Target, a bacterial MazG-like NTP pyrophosphohydrolase domain: MELKELQTRVDSWIKEYGVRYFNELTNMAILTEEVGELARVMARKYGEQSFKAGEKENLADEMADVLWVLTCLANQTGVDLTEAMESNFAKKTNRDRKRHKNNPKIQEH

Starting binder, a nanobody: QVQLQESGGGLVQAGGSLRLSCAASERDRRIKAMGWFRQAPGREREFLAQIRTRSGITYYAESVKDRTTISRDNAKNTVYLEMNNLNADDTGIYFCAASGTPRGRTAEVFAYWGQGTQVTVSS

The two are predicted to dock like this:
């Protein structure tokens, strides 16, 4: 699934099944909450914490929930995620290319 | 499986208040929200309010937000719905529901449902 398709499918779901988007600040608070839930799953799965008997892993669902809420925020604020990511890659590449050109030891080859 | 049971329904006078309880049979960390819906005769199920189980953040349907409060007792795995200034349009079956998703306030995102409790508002 491409990012443009994801944004379209989330928007369609909201319009078909949801009443309307939560407002932007509400969705920001929900995003923070979902990141917290993801962090807890990560800590249990890969960290120092023990799994309790009978607990079920749901890492994929927590990642999907984070992505869902972020996608809602993108739709509500008019951000095209594909465009944003392409621009971000270009900025990082250009910045890193300048560092590598000025430091021969880091240059590829 | 979590089971939800509503209580506190019954006959209420117009202008009065209701307080409903929803007890969850067990704690389930995958539950992210608990909420209340109602269904008037001949109408579709209507979202009223929800509370996020971790943060306590609450959401209300616009039509009832001025007279409605949802709250949670952490120690009892119980959520409450209080609604004031009742009128005949508030008559219906009130359902408790629980959701494992961040998605919002439609019945489609709530996976667990109570049996419902009848509230009847007399004139």
């Amino acid at each position: 699934m491409e990012l443009k398709e994801l944004q379209t499918r989330v928007d369609s779901w909201i319009k078909e099944y949801g009443v309307r988007y939560f407002n932007e600040l509400t969705n920001m608070a929900i995003l923070t909450e979902e990141v917290g839930e993801l962090a807890r799953v990560m800590a249990r799965k890969y960290g120092e914490q023990s799994f309790k008997a009978g607990e079920k892993e749901n890492l994929a669902d927590e990642m999907a929930d984070v992505l869902w809420v972020l996608t809602c925020l993108a739709n509500q604020t008019g951000v095209d995620l594909t465009e944003a990511m392409e621009s971000n890659f270009a900025k990082k590449t250009n910045r890193d290319r300048k560092r590598h050109k000025n430091n021969p030891k880091i240059q590829e080859h | 499986q979590v089971q939800l049971q509503e209580s506190g329904g019954g006959l209420v006078q117009a202008g009065g208040s209701l307080r409903l309880s929803c007890a969850a049979s067990e704690r389930d960390r995958r539950i992210k929200a608990m909420g209340w819906f109602r269904q008037a005769p001949g109408r579709e199920r209507e979202f009223l309010a929800q509370i996020r189980t971790r943060s306590g953040i609450t959401y209300y349907a616009e039509s009832v937000k001025d007279r409605t409060t949802i709250s949670r007792d952490n120690a009892k795995n119980t959520v409450y719905l209080e609604m004031n200034n009742l009128n005949a349009d508030d008559t219906g079956i009130y359902f408790c529901a629980a959701s494992g998703t961040p998605r919002g306030r439609t019945a489609e995102v709530f996976a667990y449902w109570g049996q419902g409790t009848q509230v009847t508002v007399s004139s």

Numbering runs sequentially along each chain, without an antibody scheme. The target's site spans several helices and a loop from Val19 to Phe22. One side is acidic, with Glu33, Glu34, Glu37, Glu62 and Asp65; the other offers the rings of Trp13, Tyr17, Phe22 and Trp68.

Every structure and binding effect here is computed, not measured. Each mutant is made from, and compared with, the incumbent, the best binder so far.

## Mutant 1

Q: Binder Arg29 and Arg52 form salt bridges, the first to target Glu37, the second to target Glu33 and Glu34. Binder Arg105 hydrogen-bonds to the target's loop backbone. With R29S+R52G+R105Y, is the complex more or less stable?

A: Far less stable, the prediction says, and no reliable pose emerges. Removing so much positive charge beside an acidic surface may be responsible.

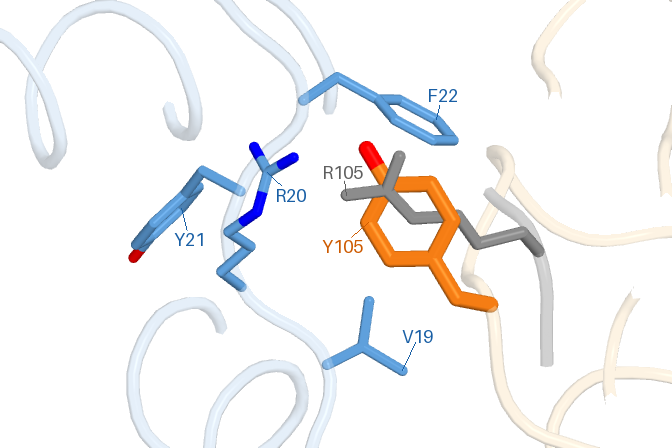
R105Y by Val19 to Phe22, with the old side chain gray, the new one orange and target residues blue. Dashes in these pictures mark polar contacts in a single prediction; a bond that most other predictions lack is treated as absent in the text.

## Mutant 2

Q: Binder Gln50 and Gly104 only graze target Phe22. What would you expect Q50R+G104M to do to binding?

A: Probably weaken it greatly; the model cannot place this mutant with confidence. Both side chains grow, so crowding is plausible.

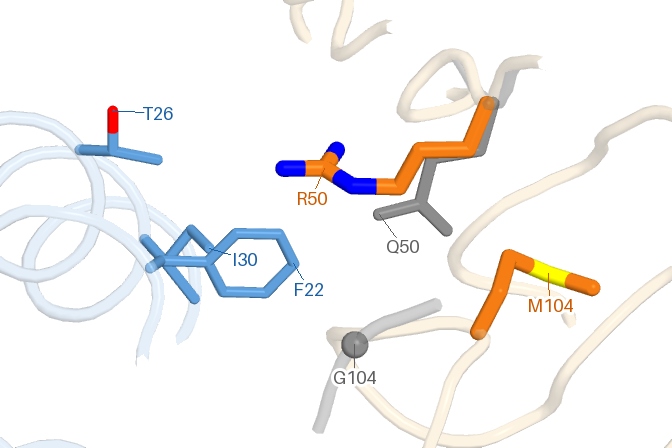
Q50R+G104M overlaid on the incumbent's pose, near target Phe22, Thr26 and Ile30.

## Mutant 3

Q: Binder Arg29 and Arg54 both pair with target Glu37, despite target Arg40 nearby, and binder Gly104 skims target Phe22. Is binding lost with R29L+R54Q+G104Y?

A: Yes, predicted binding declines steeply, and the pose is uncertain. Glu37 loses these charged partners, though replacing glycine with a ring could matter as much.

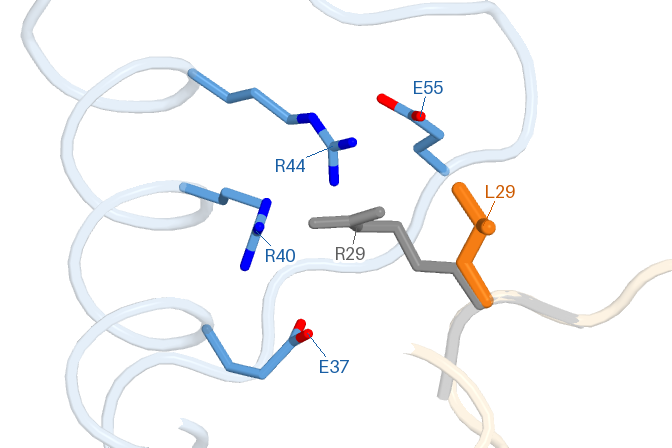
R29L overlaid on the incumbent's pose, near target Glu37, Arg40 and Arg44.

## Mutant 4

Q: Binder Arg30 lies near target Lys56, binder Arg52 pairs with target Glu33 and Glu34, and binder Arg103 rests against target Trp13 and Trp68. Would R30G+R52K+R103S be preferred over the incumbent?

A: No, the incumbent is predicted to bind better. Without a dependable pose the cause is unclear, but serine may be too small to reach the tryptophans.

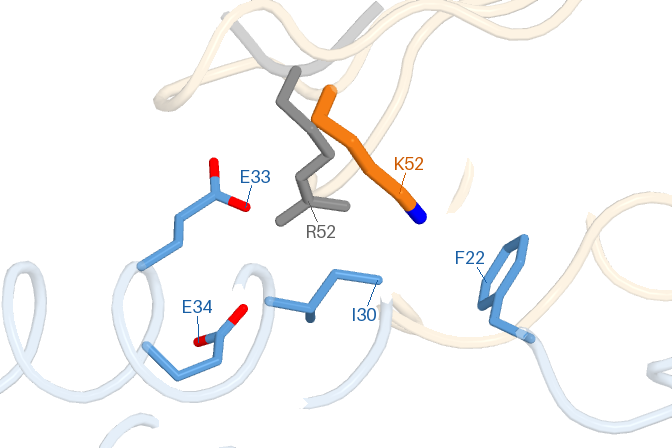
R52K near target Ile30, Glu33 and Glu34.

## Mutant 5

Q: Binder Arg29 pairs with target Glu37, while binder Gly104 and Arg105 meet the target's loop. Is R29A+G104V+R105H likely to hurt the interaction?

A: Yes, it likely hurts badly, and the model finds no convincing pose. Each Gly104 replacement has now accompanied a large predicted loss, suggesting tight space or a need for glycine's flexibility, though none is tested alone.

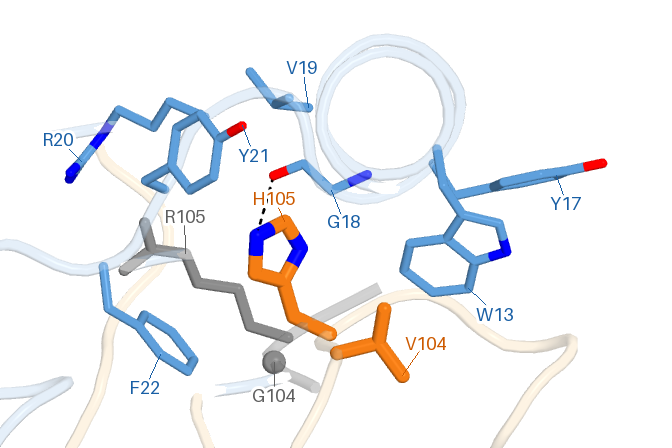
G104V+R105H beside target Tyr17 to Phe22.

## Mutant 6

Q: Binder Thr106 touches target Tyr17 and Gly18 and hydrogen-bonds to the Tyr17 backbone. What's the likely effect of T106I?

A: A predicted gain in binding. Isoleucine gives up the hydrogen bond but lies against target Trp13 and Tyr17, and that nonpolar contact probably pays, even though binder Arg29 loses its salt bridge. This mutant becomes the incumbent.

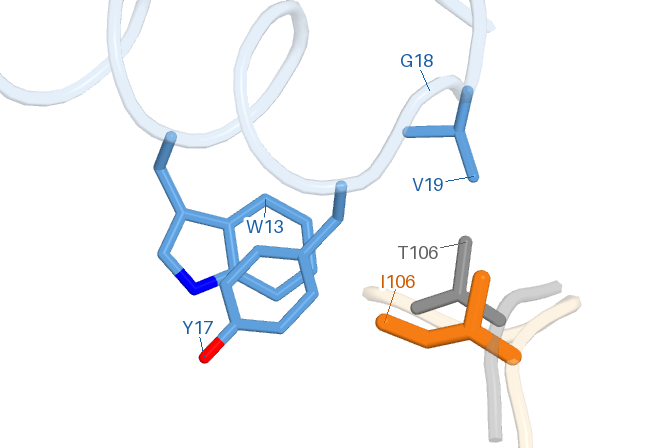
T106I beside target Trp13, Tyr17 and Gly18.

## Mutant 7

Q: Binder Tyr59 leans on target Phe22, and binder Arg103 on target Trp13 and Trp68. Does Y59W+R103H make the complex more or less stable?

A: Less stable, as modelled. Trp59 still meets Phe22, while His103 hydrogen-bonds to target Asn27 and Trp68 and touches target Ile14, Phe22 and Val69. These look favorable, so the cost may lie elsewhere: binder Ile106 leaves target Trp13, and binder Glu108 leaves target Tyr17.

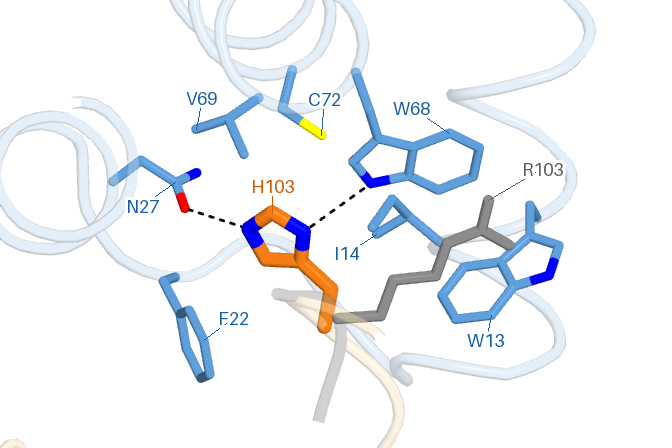
R103H among target Ile14, Phe22, Asn27 and Trp68.

## Mutant 8

Q: Binder Arg29 now rests on target Arg40, binder Tyr59 on target Phe22, and binder Arg103 on target Trp13 and Trp68. What should R29Y+Y59H+R103K do to binding?

A: Probably weaken it sharply, with no trustworthy pose to explain why. Lysine keeps the charge at 103 but lacks arginine's flat end, which may suit the tryptophans better.

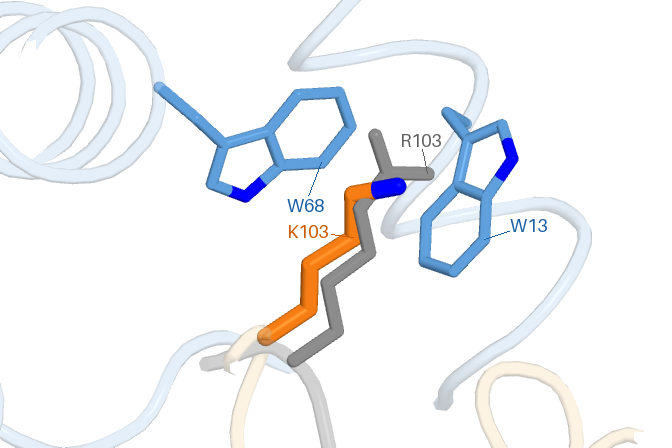
R103K near target Trp13 and Trp68.

## Mutant 9

Q: Binder Arg52 pairs with target Glu33 and Glu34, binder Arg103 contacts target Trp13 and Trp68, and binder Ile106 contacts target Trp13 and Tyr17. Is binding lost with R52L+R103H+I106T?

A: No, it's gained in the prediction, and the pose shifts. Leu52 trades salt bridges for nonpolar contact with target Phe22 and Ile30. His103 again hydrogen-bonds to target Asn27 and Trp68, and the restored Thr106 bonds backbone to backbone with Tyr17.

Histidine also appears in the weaker mutant 7, so its value may depend on its neighbors and the pose. All three mutations carry forward.

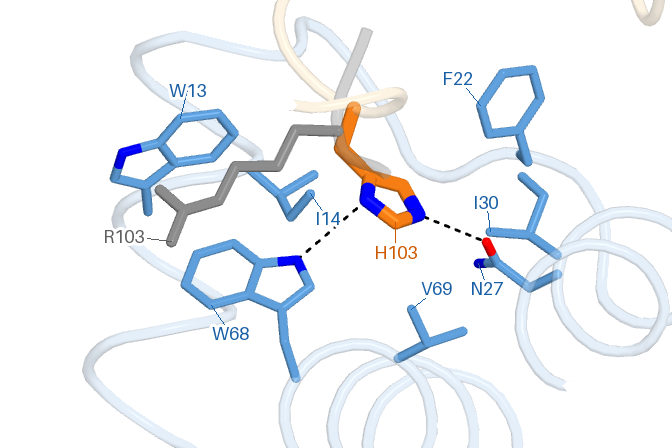
R103H among target Phe22, Asn27, Ile30 and Trp68.

## Mutant 10

Q: Binder Ser55 hydrogen-bonds to target Glu33. Binder Tyr59 hydrogen-bonds to target Arg20 and touches target Phe22. Would S55Y+Y59D be preferred for engaging the target?

A: No; neither is predicted to bind better, so the incumbent stays. Tyr55 covers target Ala29 and Glu33 and hydrogen-bonds to target Thr32. Asp59 forms a salt bridge with Arg20, but binder Glu62 loses its own, so gains and losses may cancel.

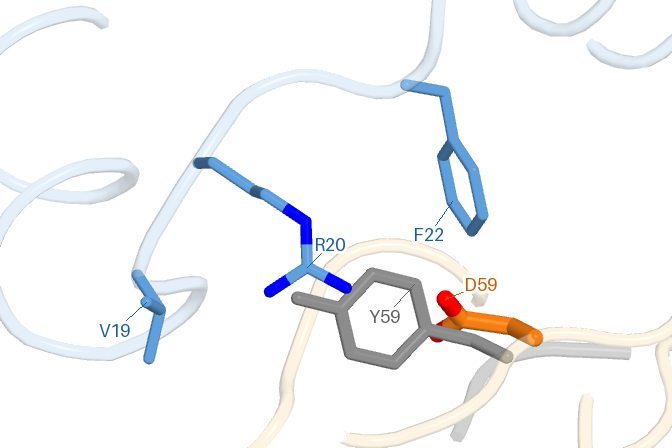
Y59D beside target Val19, Arg20 and Phe22.

## Mutant 11

Q: Binder Ser55 still bonds to target Glu33, and binder Tyr59 to target Arg20. Is S55M+Y59W likely to hurt the interaction?

A: No, the model says it should help. Met55 lies along target Ala29 and Glu33, and Trp59 spreads across the target's loop from Val19 to Phe22. Broader packing seems to outweigh the lost hydrogen bonds, although Trp59 does not guarantee a gain, as mutant 7 shows. Both mutations join the incumbent.

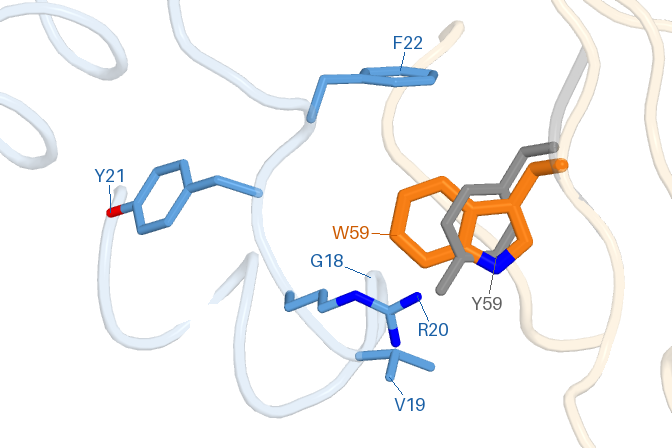
Y59W against target Val19 to Phe22.

## Mutant 12

Q: Binder Pro102 brushes target Phe22 and Ile30. Binder Arg105 hydrogen-bonds to the backbone of target Tyr17, Gly18 and Arg20, and binder Thr106 touches Tyr17. What's the likely effect of P102I+R105L+T106Y?

A: A large predicted loss. Ile102 meets Ile30, and Tyr106 reaches target Glu16, Tyr17 and Val19, but Leu105 keeps only the bond between backbones at Tyr17. Losing arginine's other hydrogen bonds, or proline's rigidity, may outweigh the added packing.

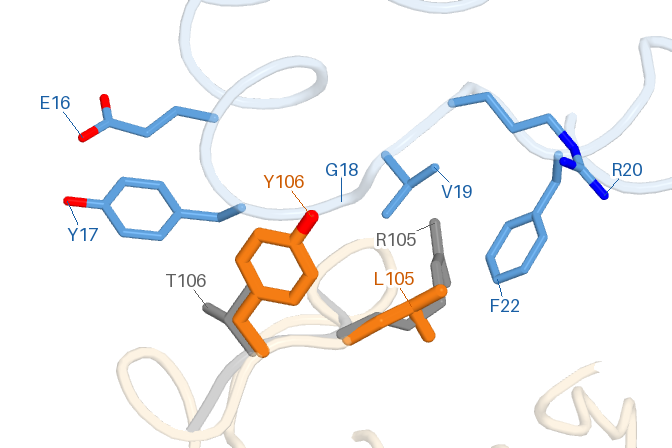
R105L+T106Y along target Glu16 to Arg20.

## Mutant 13

Q: Binder Arg54 pairs with target Glu33 and Glu37, binder Trp59 covers the target's loop, and binder His103 bonds to target Asn27 and Trp68. Does R54H+W59I+H103M leave the complex more or less stable?

A: Much less stable in the prediction, with no settled pose. A charge, a broad ring and a hydrogen-bonding ring go together, and any could be responsible.

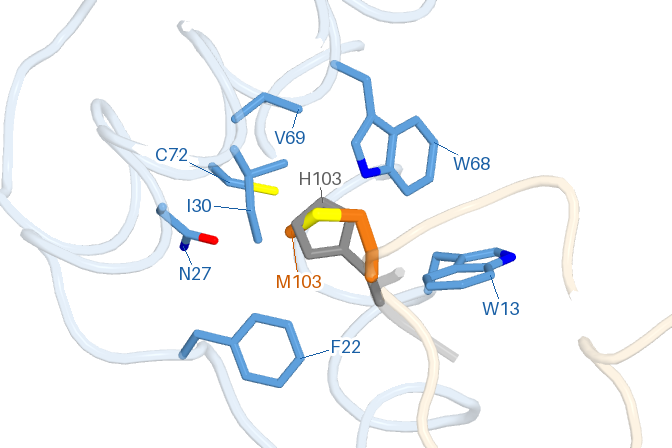
H103M near target Phe22, Asn27 and Trp68.

## Mutant 14

Q: Binder Met34 and Gly100 make no lasting contact with the target, while binder Val109 touches target Trp13 and Tyr17. What do you expect from M34I+G100Y+V109A?

A: It probably strengthens binding. Ile34 and Tyr100 likewise have no steady partner on the target, and Ala109 keeps only Trp13. The contacts don't explain the gain; perhaps the binder's loops are better supported. This becomes the incumbent.

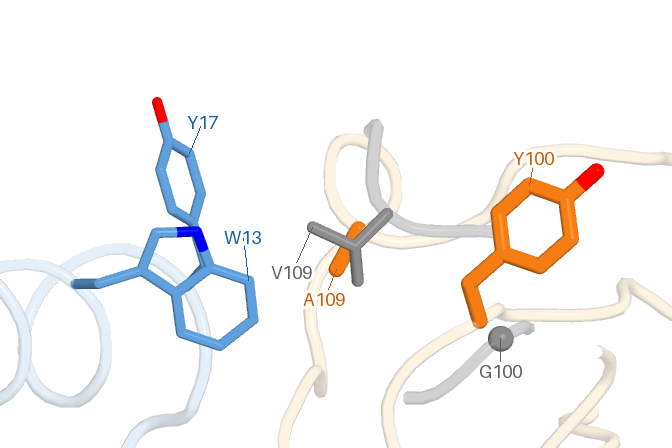
G100Y+V109A with target Trp13 and Tyr17.

## Mutant 15

Q: Binder Ile57 sits against target Phe22 and Thr26, and binder Arg105 bonds to the backbone of target Tyr17, Gly18 and Arg20. Is binding lost with I57L+R105H?

A: Yes, computed binding falls steeply. Leu57 scarcely reaches Thr26, and His105 loses the bond to Arg20. Binder Leu52 also parts from Phe22, and binder Arg54 loses its salt bridge to target Glu33. Isoleucine's shape and arginine's reach may both matter.

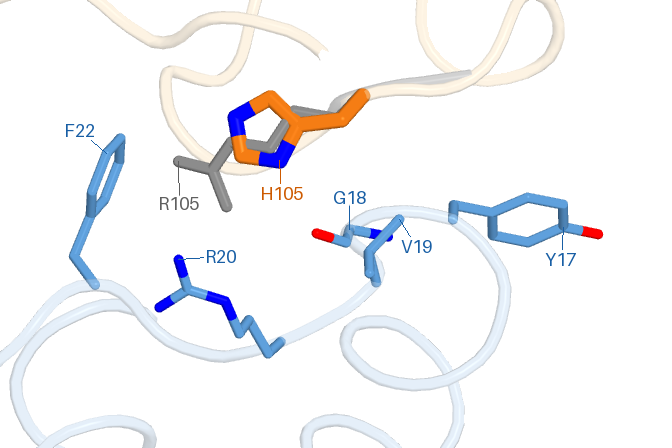
R105H beside target Tyr17 to Arg20 and Phe22.

## Mutant 16

Q: Binder Met55 touches target Ala29 and Glu33, binder Trp59 touches target Arg20 and Phe22, and binder His103 bonds to target Asn27 and Trp68. Would M55S+W59Y+H103F be preferred?

A: No, the prediction favors the incumbent. Ser55 hardly meets Glu33, while Tyr59 regains its bond to Arg20. Phe103 nestles among the target's nonpolar residues but cannot make histidine's hydrogen bonds. Because mutant 11 is also undone, phenylalanine cannot be singled out.

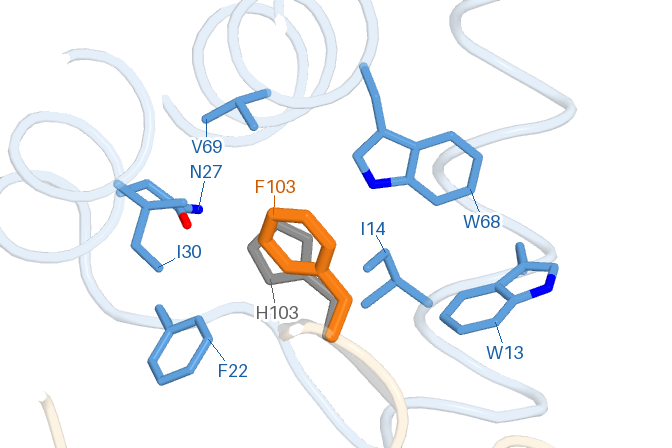
H103F among target Trp13, Phe22, Asn27, Ile30 and Trp68.

## Mutant 17

Q: Binder Leu52 and Ile57 share target Phe22, also touching target Ile30 and Thr26 respectively, and binder Arg105 holds the target's loop backbone. Is L52F+I57T+R105L likely to hurt?

A: Yes, severely, according to the model. Phe52 keeps leucine's partners, but Thr57 loses steady contact and Leu105 drops the bonds to target Gly18 and Arg20. Those losses are the likelier causes.

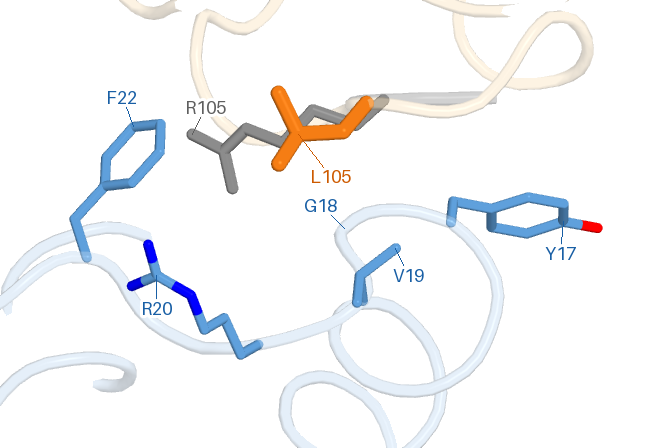
R105L beside target Tyr17, Gly18 and Arg20.

## Mutant 18

Q: Binder Glu108 rests against target Tyr17. What's the likely effect of E108I?

A: A large predicted loss, leaving no credible pose. This lone mutation shows that the position matters, though its modest contact doesn't explain why. Glutamate may help hold the binder's CDR3 loop in shape.

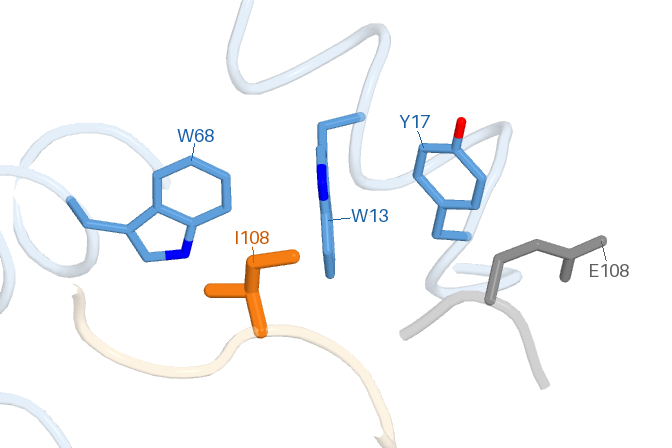
E108I overlaid on the incumbent's pose, near target Trp13, Tyr17 and Trp68.

## What the predictions favor

The best design is mutant 14, carrying M34I+R52L+S55M+Y59W+G100Y+R103H+V109A. It has a confidently modelled interface and is predicted to bind far better than the start.

Its sequence: QVQLQESGGGLVQAGGSLRLSCAASERDRRIKAIGWFRQAPGREREFLAQILTRMGITWYAESVKDRTTISRDNAKNTVYLEMNNLNADDTGIYFCAASYTPHGRTAEAFAYWGQGTQVTVSS

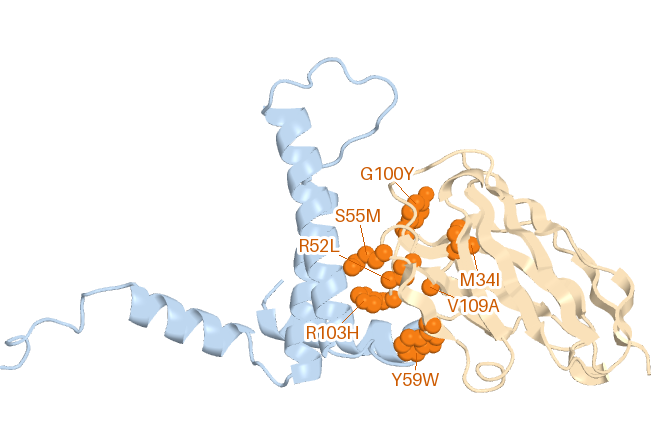
The final complex, target pale blue and binder pale orange, with side chains that differ from the start as orange spheres.

The predictions favor nonpolar packing around target Phe22: binder Leu52 and Ile57 beside it, broad Trp59 on the loop, and Met55 nearby against target Ala29 and Glu33. Polar groups belong where they find partners, with binder His103 reaching target Asn27 and Trp68, and binder Arg105 and Thr106 holding the target's backbone between Tyr17 and Arg20. Binder Arg29, Lys32 and Arg54 supply positive charge to the acidic side, though position 52 can do without it. Binder Ile34, Tyr100 and Ala109 help as a set, for uncertain reasons.

The clearest thing to avoid is isoleucine in place of binder Glu108. Replacing binder Arg29, Arg54, Ile57, Gly104 or Arg105 also accompanies a large predicted loss every time, but always alongside other mutations, so each of those warnings is less certain.